# Side-chain mutations in a minibinder against a YlbF family regulator

The helical surface of this YlbF family regulator, from a Clostridiaceae bacterium, mixes aliphatic side chains with flexible amides and charged groups. A binder must cover the nonpolar parts while leaving each polar group either a partner or access to water. Nothing here has been assayed: all structures and effects on binding are model predictions.

Target sequence: MDVLIKAKELGESLAASPVVKRLRSAETALEADDRGMSLLEDQRLLQMELIKATREKNAEVDLKDIKDMLLGKQKEIDEYPLTHEYMEAKAEFDDLMKNINDIITFAVTGEACSPSKCSSCGGGCSHQ

Starting binder sequence: SFLERQNLISKAKEALKKIEKYVKENPDEDDEEDEEIVILLLKQSIDNGFDFEYVDAADIVISRLSPERQEALEKLLLEFVEIVAKLNQLQ

Predicted complex (target, then binder):
Amino acid sequence: MDVLIKAKELGESLAASPVVKRLRSAETALEADDRGMSLLEDQRLLQMELIKATREKNAEVDLKDIKDMLLGKQKEIDEYPLTHEYMEAKAEFDDLMKNINDIITFAVTGEACSPSKCSSCGGGCSHQ
Amino acid sequence: SFLERQNLISKAKEALKKIEKYVKENPDEDDEEDEEIVILLLKQSIDNGFDFEYVDAADIVISRLSPERQEALEKLLLEFVEIVAKLNQLQ
């Protein structure tokens, strides 16, 4: 199928792009770093602890305390170079994927804007 | 599909912004802390692949709010829940 050939070419272009290379490099560096991985694991454990605490109406740990620990952990993650780089690379990748979705949606439907995405189209909206 | 998933992700973020706007524009000293926790849990849902456990936890916290706040946030949460349910069906 010609359309599947184009999809493969898109995938190859994505894999070669600076955005995807940045994300893969950040992932590789982070996965090899004990402190960065520990920060992310601490965050996951605190997130799970918050969920558990919401289900225990008379929980021993105040929900506010877990929230404060999560905010503090997020600050550590933002300040540590390898976790910061990963978060930035991931955000850039997510933006690229959103833009690709907008391009494909426009090509398939003829709609450049939806109520949620009108600002991304840069101009007037149409159904064509 | 990829297109449907990306559109639903955008709609989920918009639904969360409506909840944030409600809380910001209608400050309530008694419920403020719990409402901040609701918002945090919904952000965590988005950040963790729309895991429904975060949405369920947020709903539990909403049940602790004063009746007026509970009613308002349950209505707003319904939009988020429906989007998350659709996202999980696409997997």
């Amino acid at each position: 199928m010609d359309v599947l050939i184009k999809a493969k070419e898109l995938g190859e272009s994505l894999a070669a792009s600076p955005v995807v290379k940045r994300l893969r490099s950040a992932e590789t560096a982070l996965e090899a770093d004990d402190r960065g991985m520990s920060l992310l694991e601490d965050q996951r454990l605190l997130q799970m602890e918050l969920i558990k605490a919401t289900r225990e109406k008379n929980a021993e740990v105040d929900l506010k305390d877990i929230k404060d620990m999560l905010l503090g952990k997020q600050k550590e993650i933002d300040e540590y170079p390898l976790t910061h780089e990963y978060m930035e690379a991931k955000a850039e990748f997510d933006d690229l994927m959103k833009n690709i979705n907008d391009i494909i949606t426009f090509a398939v439907t003829g709609e450049a804007c939806s109520p949620s995405k009108c600002s991304s189209c840069g101009g007037g909206c149409s159904h064509q | 599909s990829f297109l449907e998933r990306q559109n639903l992700i955008s709609k989920a973020k918009e639904a969360l912004k409506k909840i944030e706007k409600y809380v910001k524009e209608n400050p309530d000293e008694d419920d403020e802390e719990d409402e901040e926790i609701v918002i945090l849990l919904l952000k965590q849902s988005i950040d963790n692949g729309f895991d429904f456990e975060y949405v369920d936890a947020a709903d539990i916290v909403i049940s602790r709010l004063s009746p007026e706040r509970q009613e308002a946030l349950e209505k707003l949460l319904l939009e988020f829940v429906e989007i998350v349910a659709k996202l999980n069906q696409l997997q």

The binder is a helical minibinder of 91 residues. Each mutant is made from, and compared with, the best design so far, called the incumbent.

## 1. E33L and Y54F

With E33L and Y54F, the binder is predicted to bind more tightly. In helix 2, Leu33 gives up glutamate's salt bridge to target Lys67 but still lies against Lys64 and Lys67, whose hydrocarbon stems can suit a leucine. In helix 3, Phe54 loses tyrosine's hydrogen bond to target Gln47, keeps its packing against Gln47 and Ile51, and adds Met48. Nonpolar contact may outweigh the lost polar bonds, though neither mutation is isolated. This mutant becomes the incumbent.

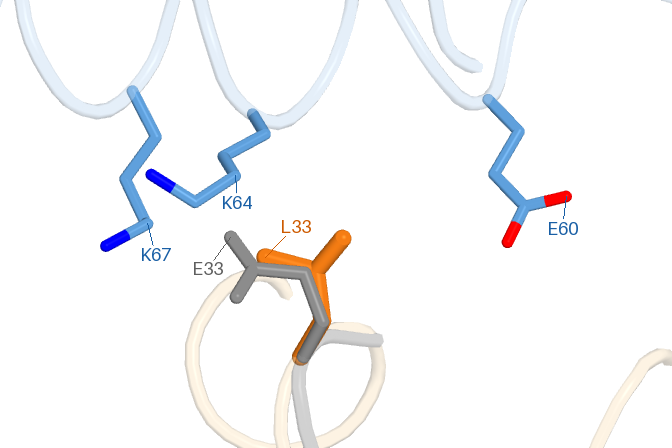
E33L beside target Glu60, Lys64 and Lys67, with the old side chain gray, the new one orange and the target's residues blue. In every panel, a dashed line is a polar contact in that particular model; the text follows the consensus of the predictions, so the two can differ.

## 2. L3S and E53Q

The model indicates that L3S and E53Q leave the interface about as strong. In helix 1, Ser3 trades leucine's packing against target Asn101 and Ile104 for a hydrogen bond and contact with Thr105. Binder residue 53 only grazes target Ile51 and Arg55, charged or neutral. Neither position seems demanding, and the incumbent stays.

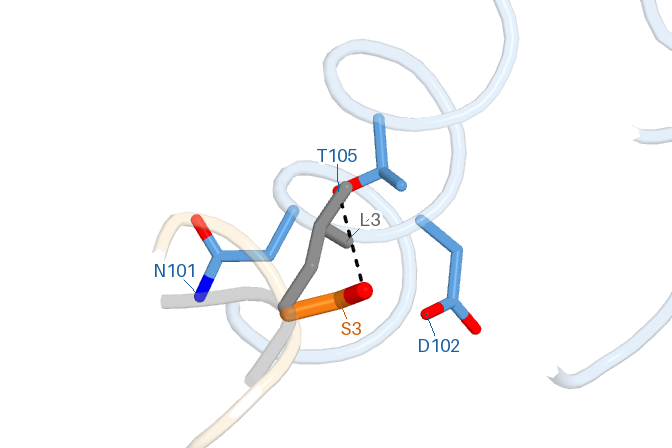
L3S near target Asn101, Asp102 and Thr105, with the old binder overlaid on the new pose.

## 3. L41N and N48E

In the L41N/N48E mutant, predicted recognition of the target is far poorer than in the incumbent. Previously, binder Leu41 in helix 2 rested on target Leu50, and binder Asn48, in the following loop, hydrogen-bonded to target Arg44. The mutant yields no reliable pose, so its contacts cannot be read. A small amide facing a leucine is one plausible cost, but the loop mutation may also contribute.

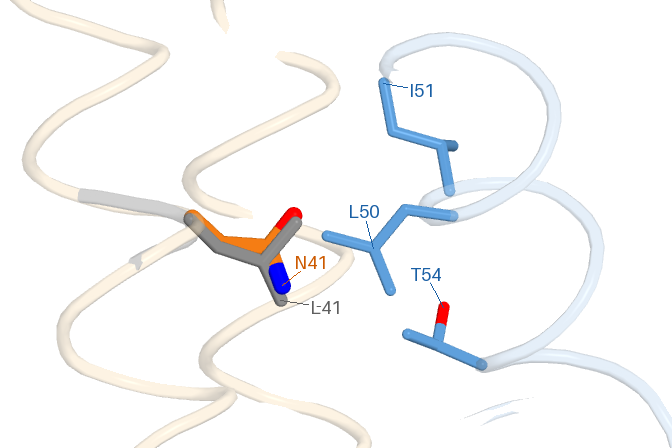
L41N near target Leu50, Ile51 and Thr54, with the mutant overlaid on the earlier design's pose.

## 4. E14R and L41H

With E14R and L41H, the binder is expected to bind about as tightly. Arg14 in helix 1 loses glutamate's hydrogen bond to target Ser116 and merely brushes Lys117. Binder His41 keeps contact with target Leu50, reaches Ile51 and hydrogen-bonds to Thr54, while binder Ile37 loses Leu50. Position 41 apparently tolerates some polarity if the side chain still covers this patch. The incumbent is retained.

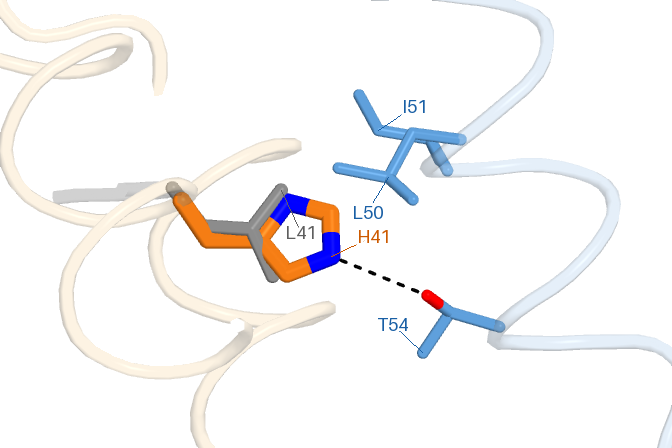
L41H among target Leu50, Ile51 and Thr54.

## 5. L3I and Q44A

The model predicts that L3I and Q44A strengthen the interface. Binder Ile3 keeps target Asn101 but loses Ile104. In helix 2, Ala44 sheds glutamine's hydrogen bonds to target Gln47 and Gln74 and its contact with Leu70, yet still touches Gln47. Elsewhere, binder Gln6 moves from target Asn101 to Met97, Asn7 packs against Asn101, and Lys13 forms a salt bridge with Asp94. A smaller residue 44 may let the helices settle differently, although the mutations are not separated. Both are carried forward.

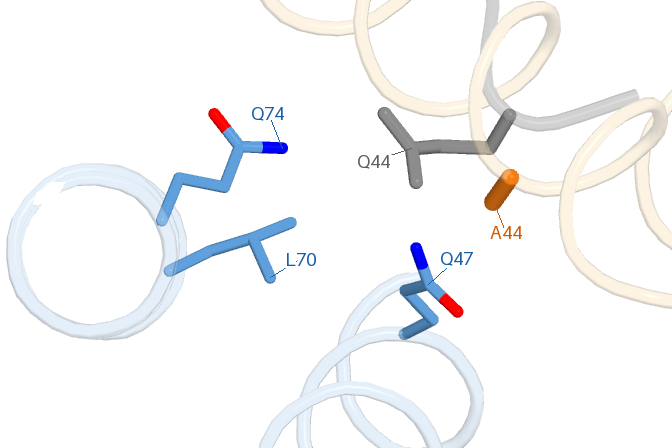
Q44A beside target Gln47, Leu70 and Gln74.

## 6. N7V, L33F, K43E and A44R

In the N7V/L33F/K43E/A44R mutant, computed recognition falls far below the incumbent's. Binder Val7 cannot keep asparagine's hydrogen bond to target Asn101, and Phe33 leaves target Lys67 to lie against Glu60, Leu63 and Lys64. Binder residue 43 has no lasting contact in either form. Binder Arg44 hydrogen-bonds to target Gln47 and reaches Leu70, but binder Asp47 loses its own bond to Gln47, and Ile37 loses target Leu50. Added bulk may unseat helix 2, though no single cause is established.

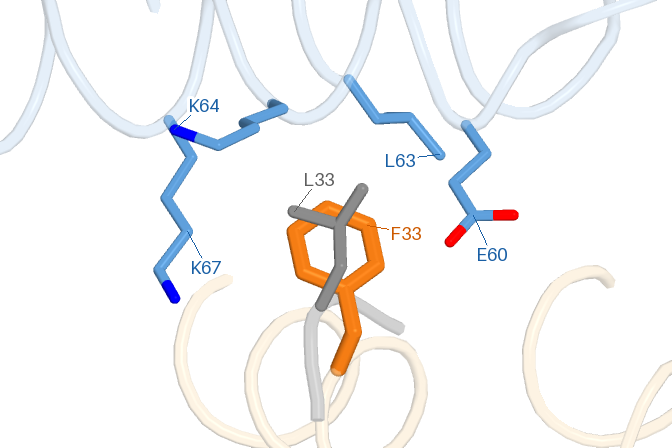
L33F among target Glu60, Leu63, Lys64 and Lys67.

## 7. N7K, E36Y, E53R and F54L

With N7K, E36Y, E53R and F54L, predicted binding is much weaker, and no dependable pose emerges. The mutations replace the binder's Asn7, which bonded to target Asn101; Glu36, which paired with Lys67; and Phe54, whose ring covered Gln47, Met48 and Ile51. They also put a positive charge at binder position 53, formerly near target Arg55. Any of these could contribute.

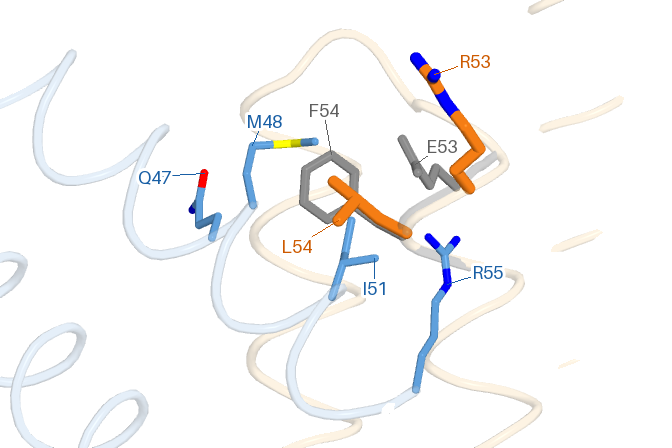
F54L and E53R near target Gln47, Met48, Ile51 and Arg55, with the mutant overlaid on the earlier design's pose.

## 8. E14N, L33D, I60F and R64P

According to the model, E14N, L33D, I60F and R64P greatly weaken the interface. Binder Asp33 forms salt bridges with target Lys64 and Lys67 but no longer packs against Lys67. Binder positions 14 and 60 make little contact before or after. Pro64 removes arginine's hydrogen bond to the backbone of target Thr54 and probably distorts helix 3. The pose shifts, and binder Phe2 and Gln6 leave target Met97. The new salt bridges do not offset the combined changes.

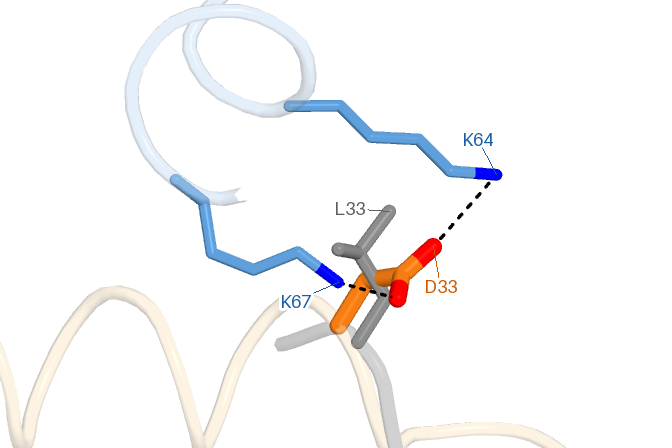
L33D near target Lys64 and Lys67, with the old binder overlaid on the new pose.

## 9. L33N and N48Y

In the L33N/N48Y mutant, modelled recognition is poorer than in the incumbent. Binder Asn33 retains target Lys64 but swaps packing against Lys67 for a hydrogen bond. Binder Tyr48 keeps asparagine's hydrogen bond to target Gln47 but not the one to Arg44. The pose moves, and binder Leu40 also leaves Lys67, suggesting that lost cover of this lysine's stem is part of the cost.

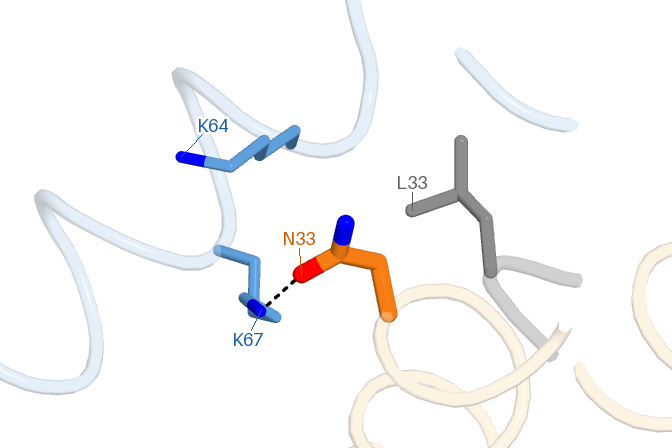
L33N beside target Lys64 and Lys67.

## 10. F2L and N48Y

With F2L and N48Y, the binder is predicted to bind far less tightly. Binder Phe2 lay against target Phe93 and Met97, whereas the smaller Leu2 makes no persistent contact. Tyr48 now rests on target Arg44 and Gln47 without asparagine's hydrogen bonds, and binder Asp47 loses its bond to Gln47. Mutant 9 shares N48Y and suffers less, which hints that the Phe2 ring matters, although that mutant also carries L33N.

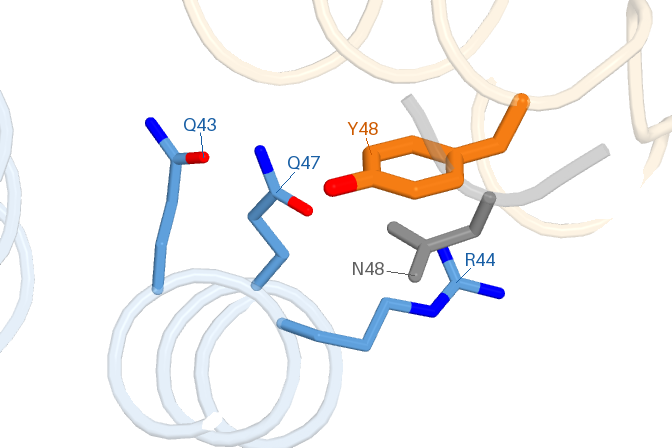
N48Y near target Gln43, Arg44 and Gln47.

## 11. K13T and E53V

The model suggests that K13T and E53V leave interface strength essentially unchanged. Binder Thr13 loses lysine's salt bridge to target Asp94, while Val53 packs against target Ile51, which glutamate only skimmed. Binder Leu41 also gains Ile51. Either the salt bridge is worth little or the added packing compensates. The incumbent stands.

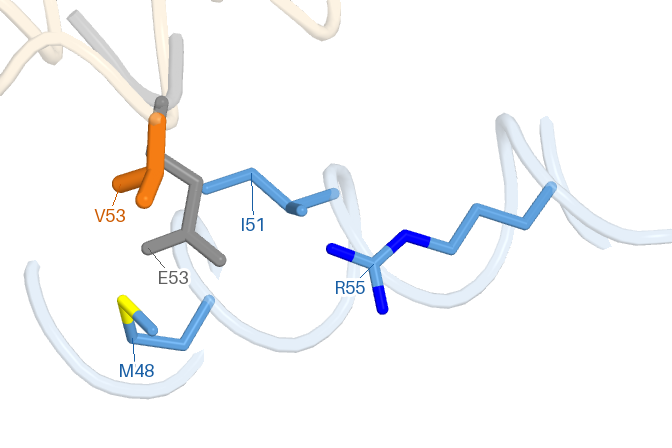
E53V near target Met48, Ile51 and Arg55.

## 12. K13F and N48D

In the K13F/N48D mutant, predicted recognition is poorer than in the incumbent. Binder Phe13 loses the salt bridge to target Asp94 and finds no replacement. Binder Asp48 pairs with target Arg44 but loses the hydrogen bond to Gln47. Since mutant 11 tolerates losing Lys13, the loop is the likelier cause: asparagine can donate and accept hydrogen bonds, whereas a carboxylate only accepts.

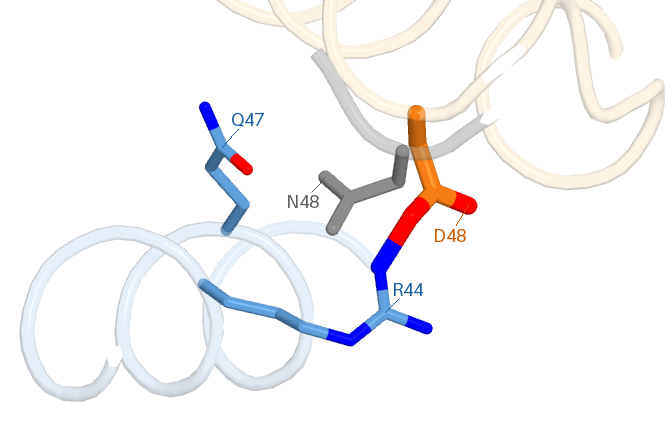
N48D beside target Arg44 and Gln47.

## 13. N48W and E53W

With N48W and E53W, the binder is expected to bind less tightly. Binder Trp48 lies against target Arg44 and Met48 and still hydrogen-bonds to Gln47, but no longer to Arg44. Binder Trp53, replacing a glancing glutamate, covers target Met48 and Ile51 and makes a backbone hydrogen bond with Arg55. Binder Phe54 loses Met48, so the large rings may be competing for surface that was already well used.

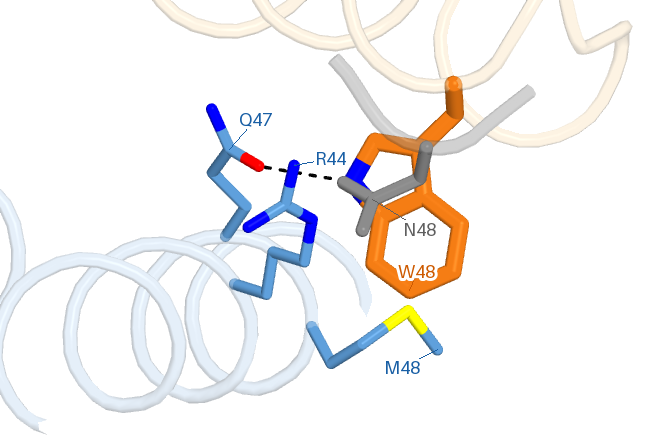
N48W among target Arg44, Gln47 and Met48.

## 14. L40I and F54P

The model predicts that L40I and F54P weaken the interface. Binder Ile40 keeps target Lys67 and exchanges Leu70 for Leu50, while binder Ile37 loses Lys67. Pro54 retains only target Ile51 from the surface that phenylalanine covered, giving up Gln47 and Met48. Losing the ring is a plausible cause, and both mutations also bring residues less suited to a helix.

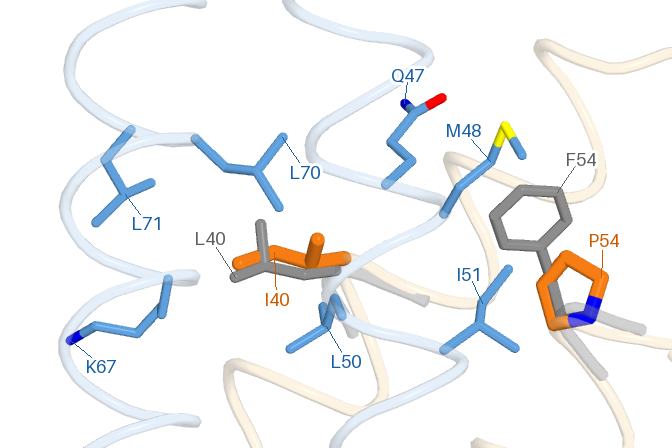
L40I and F54P with target Gln47, Met48, Leu50, Ile51, Lys67, Leu70 and Leu71.

## 15. A44L and A57Q

In the A44L/A57Q mutant, computed recognition is far poorer than in the incumbent. Binder Leu44 touches only target Gln47, as alanine did. In helix 3, Gln57 extends beyond target Ile51 to pack against Thr54 and Arg55, hydrogen-bonding to Thr54 and the Arg55 backbone. Yet binder Gln6, Asn7 and Glu36 lose packing against target Met97, Asn101 and Lys67, respectively. Larger residues at these close approaches may pry other parts of the interface apart.

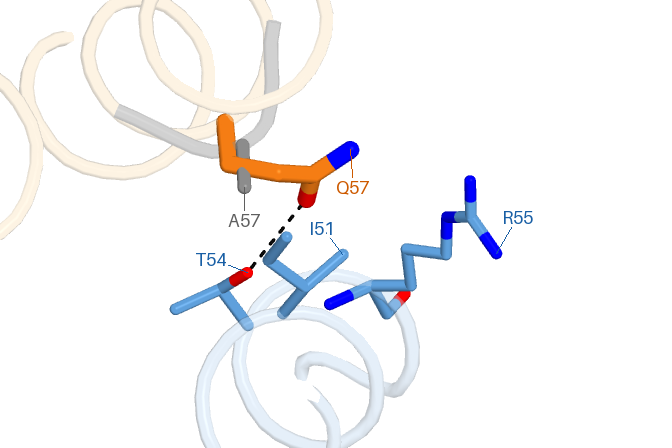
A57Q beside target Ile51, Thr54 and Arg55.

## 16. K17A, D34K, D47Q and V61A

With K17A, D34K, D47Q and V61A, the binder is predicted to bind more tightly. Binder positions 17 and 34 have no sustained target contact before or after. The binder's new Gln47 preserves aspartate's hydrogen bond to the target's Gln47, and Ala61 retreats to a light touch on target Thr54. Binder Leu41 gains target Ile51, while Leu40 loses Leu70. These contacts do not explain the gain, though all four new residues generally favor helices more than the old ones. This mutant becomes the incumbent.

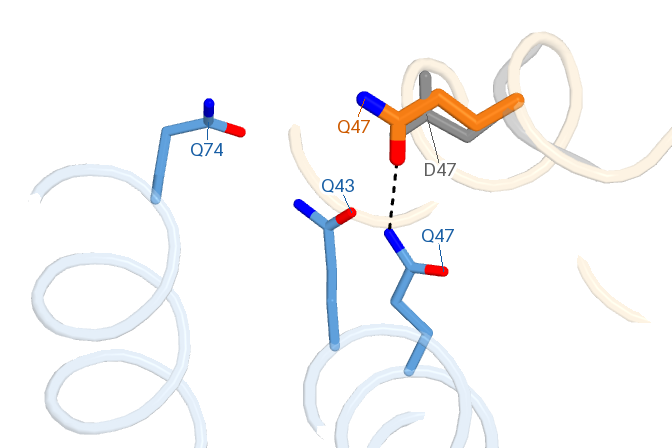
Binder mutation D47Q near target Gln43, Gln47 and Gln74.

## 17. L40M, L41F, Q47E and A57S

The model indicates that L40M, L41F, Q47E and A57S weaken the interface. Binder Met40 reaches past target Lys67 to Leu70 and Leu71, and Phe41 covers Leu50, Ile51 and Thr54 as leucine did. Binder Glu47 keeps the hydrogen bond to target Gln47, but Ser57 only grazes Ile51 and Thr54, where alanine packed. In helix 1, Gln6 leaves target Met97, Asn7 stops packing against Asn101, and Lys13 loses Asp94. Extra bulk on helix 2 may disturb these distant contacts.

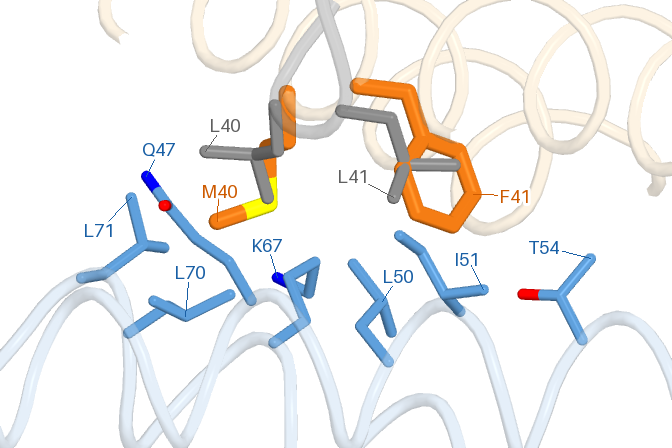
L41F and L40M with target Gln47, Leu50, Ile51, Thr54, Lys67, Leu70 and Leu71.

## The final design

Mutant 16 is the best design, carrying L3I, K17A, E33L, D34K, Q44A, D47Q, Y54F and V61A. Its interface is modelled with confidence, and its predicted binding is far better than that of the starting binder.

Final sequence: SFIERQNLISKAKEALAKIEKYVKENPDEDDELKEEIVILLLKASIQNGFDFEFVDAADIAISRLSPERQEALEKLLLEFVEIVAKLNQLQ

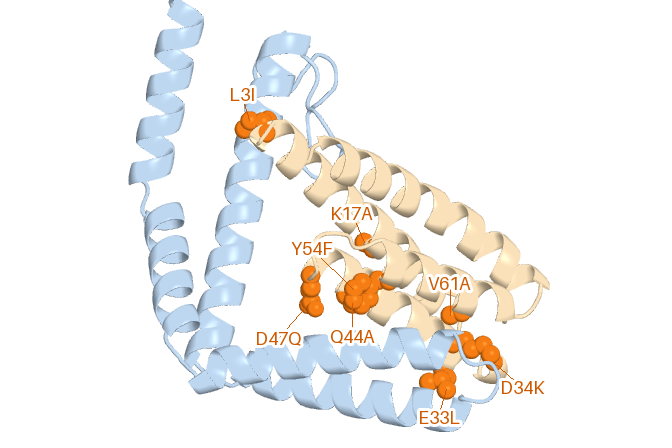
The final complex, with the target pale blue, the binder pale orange and the side chains that differ from the start as orange spheres.

## What this target wants from a binder

Because mutations come in groups, these preferences are inferences. The predictions favor close nonpolar packing by binder Ile37, Leu41 and Phe54 across target Met48, Leu50, Ile51 and Leu63, although histidine is tolerated at 41. They favor binder Leu33 and Leu40 along the stem of target Lys67, with Glu36 pairing with its charge, and Phe2 against target Met97. Binder positions 44 and 57 do best as alanine.

Among polar contacts, the favored design keeps binder Asn48 and Gln47 bonded to the target's Gln47, Asn7 to target Asn101, and Arg64 to the backbone of target Thr54. Every mutant replacing binder Asn48 is predicted to bind less well. Binder positions 3, 13, 14 and 53 accept some variation.

The predictions argue against bulk at binder positions 44 and 57, short polar residues at 33, loss of the rings at 2 and 54, and proline in helix 3. A new salt bridge or hydrogen bond is no assurance of tighter predicted binding when it comes at the expense of existing packing.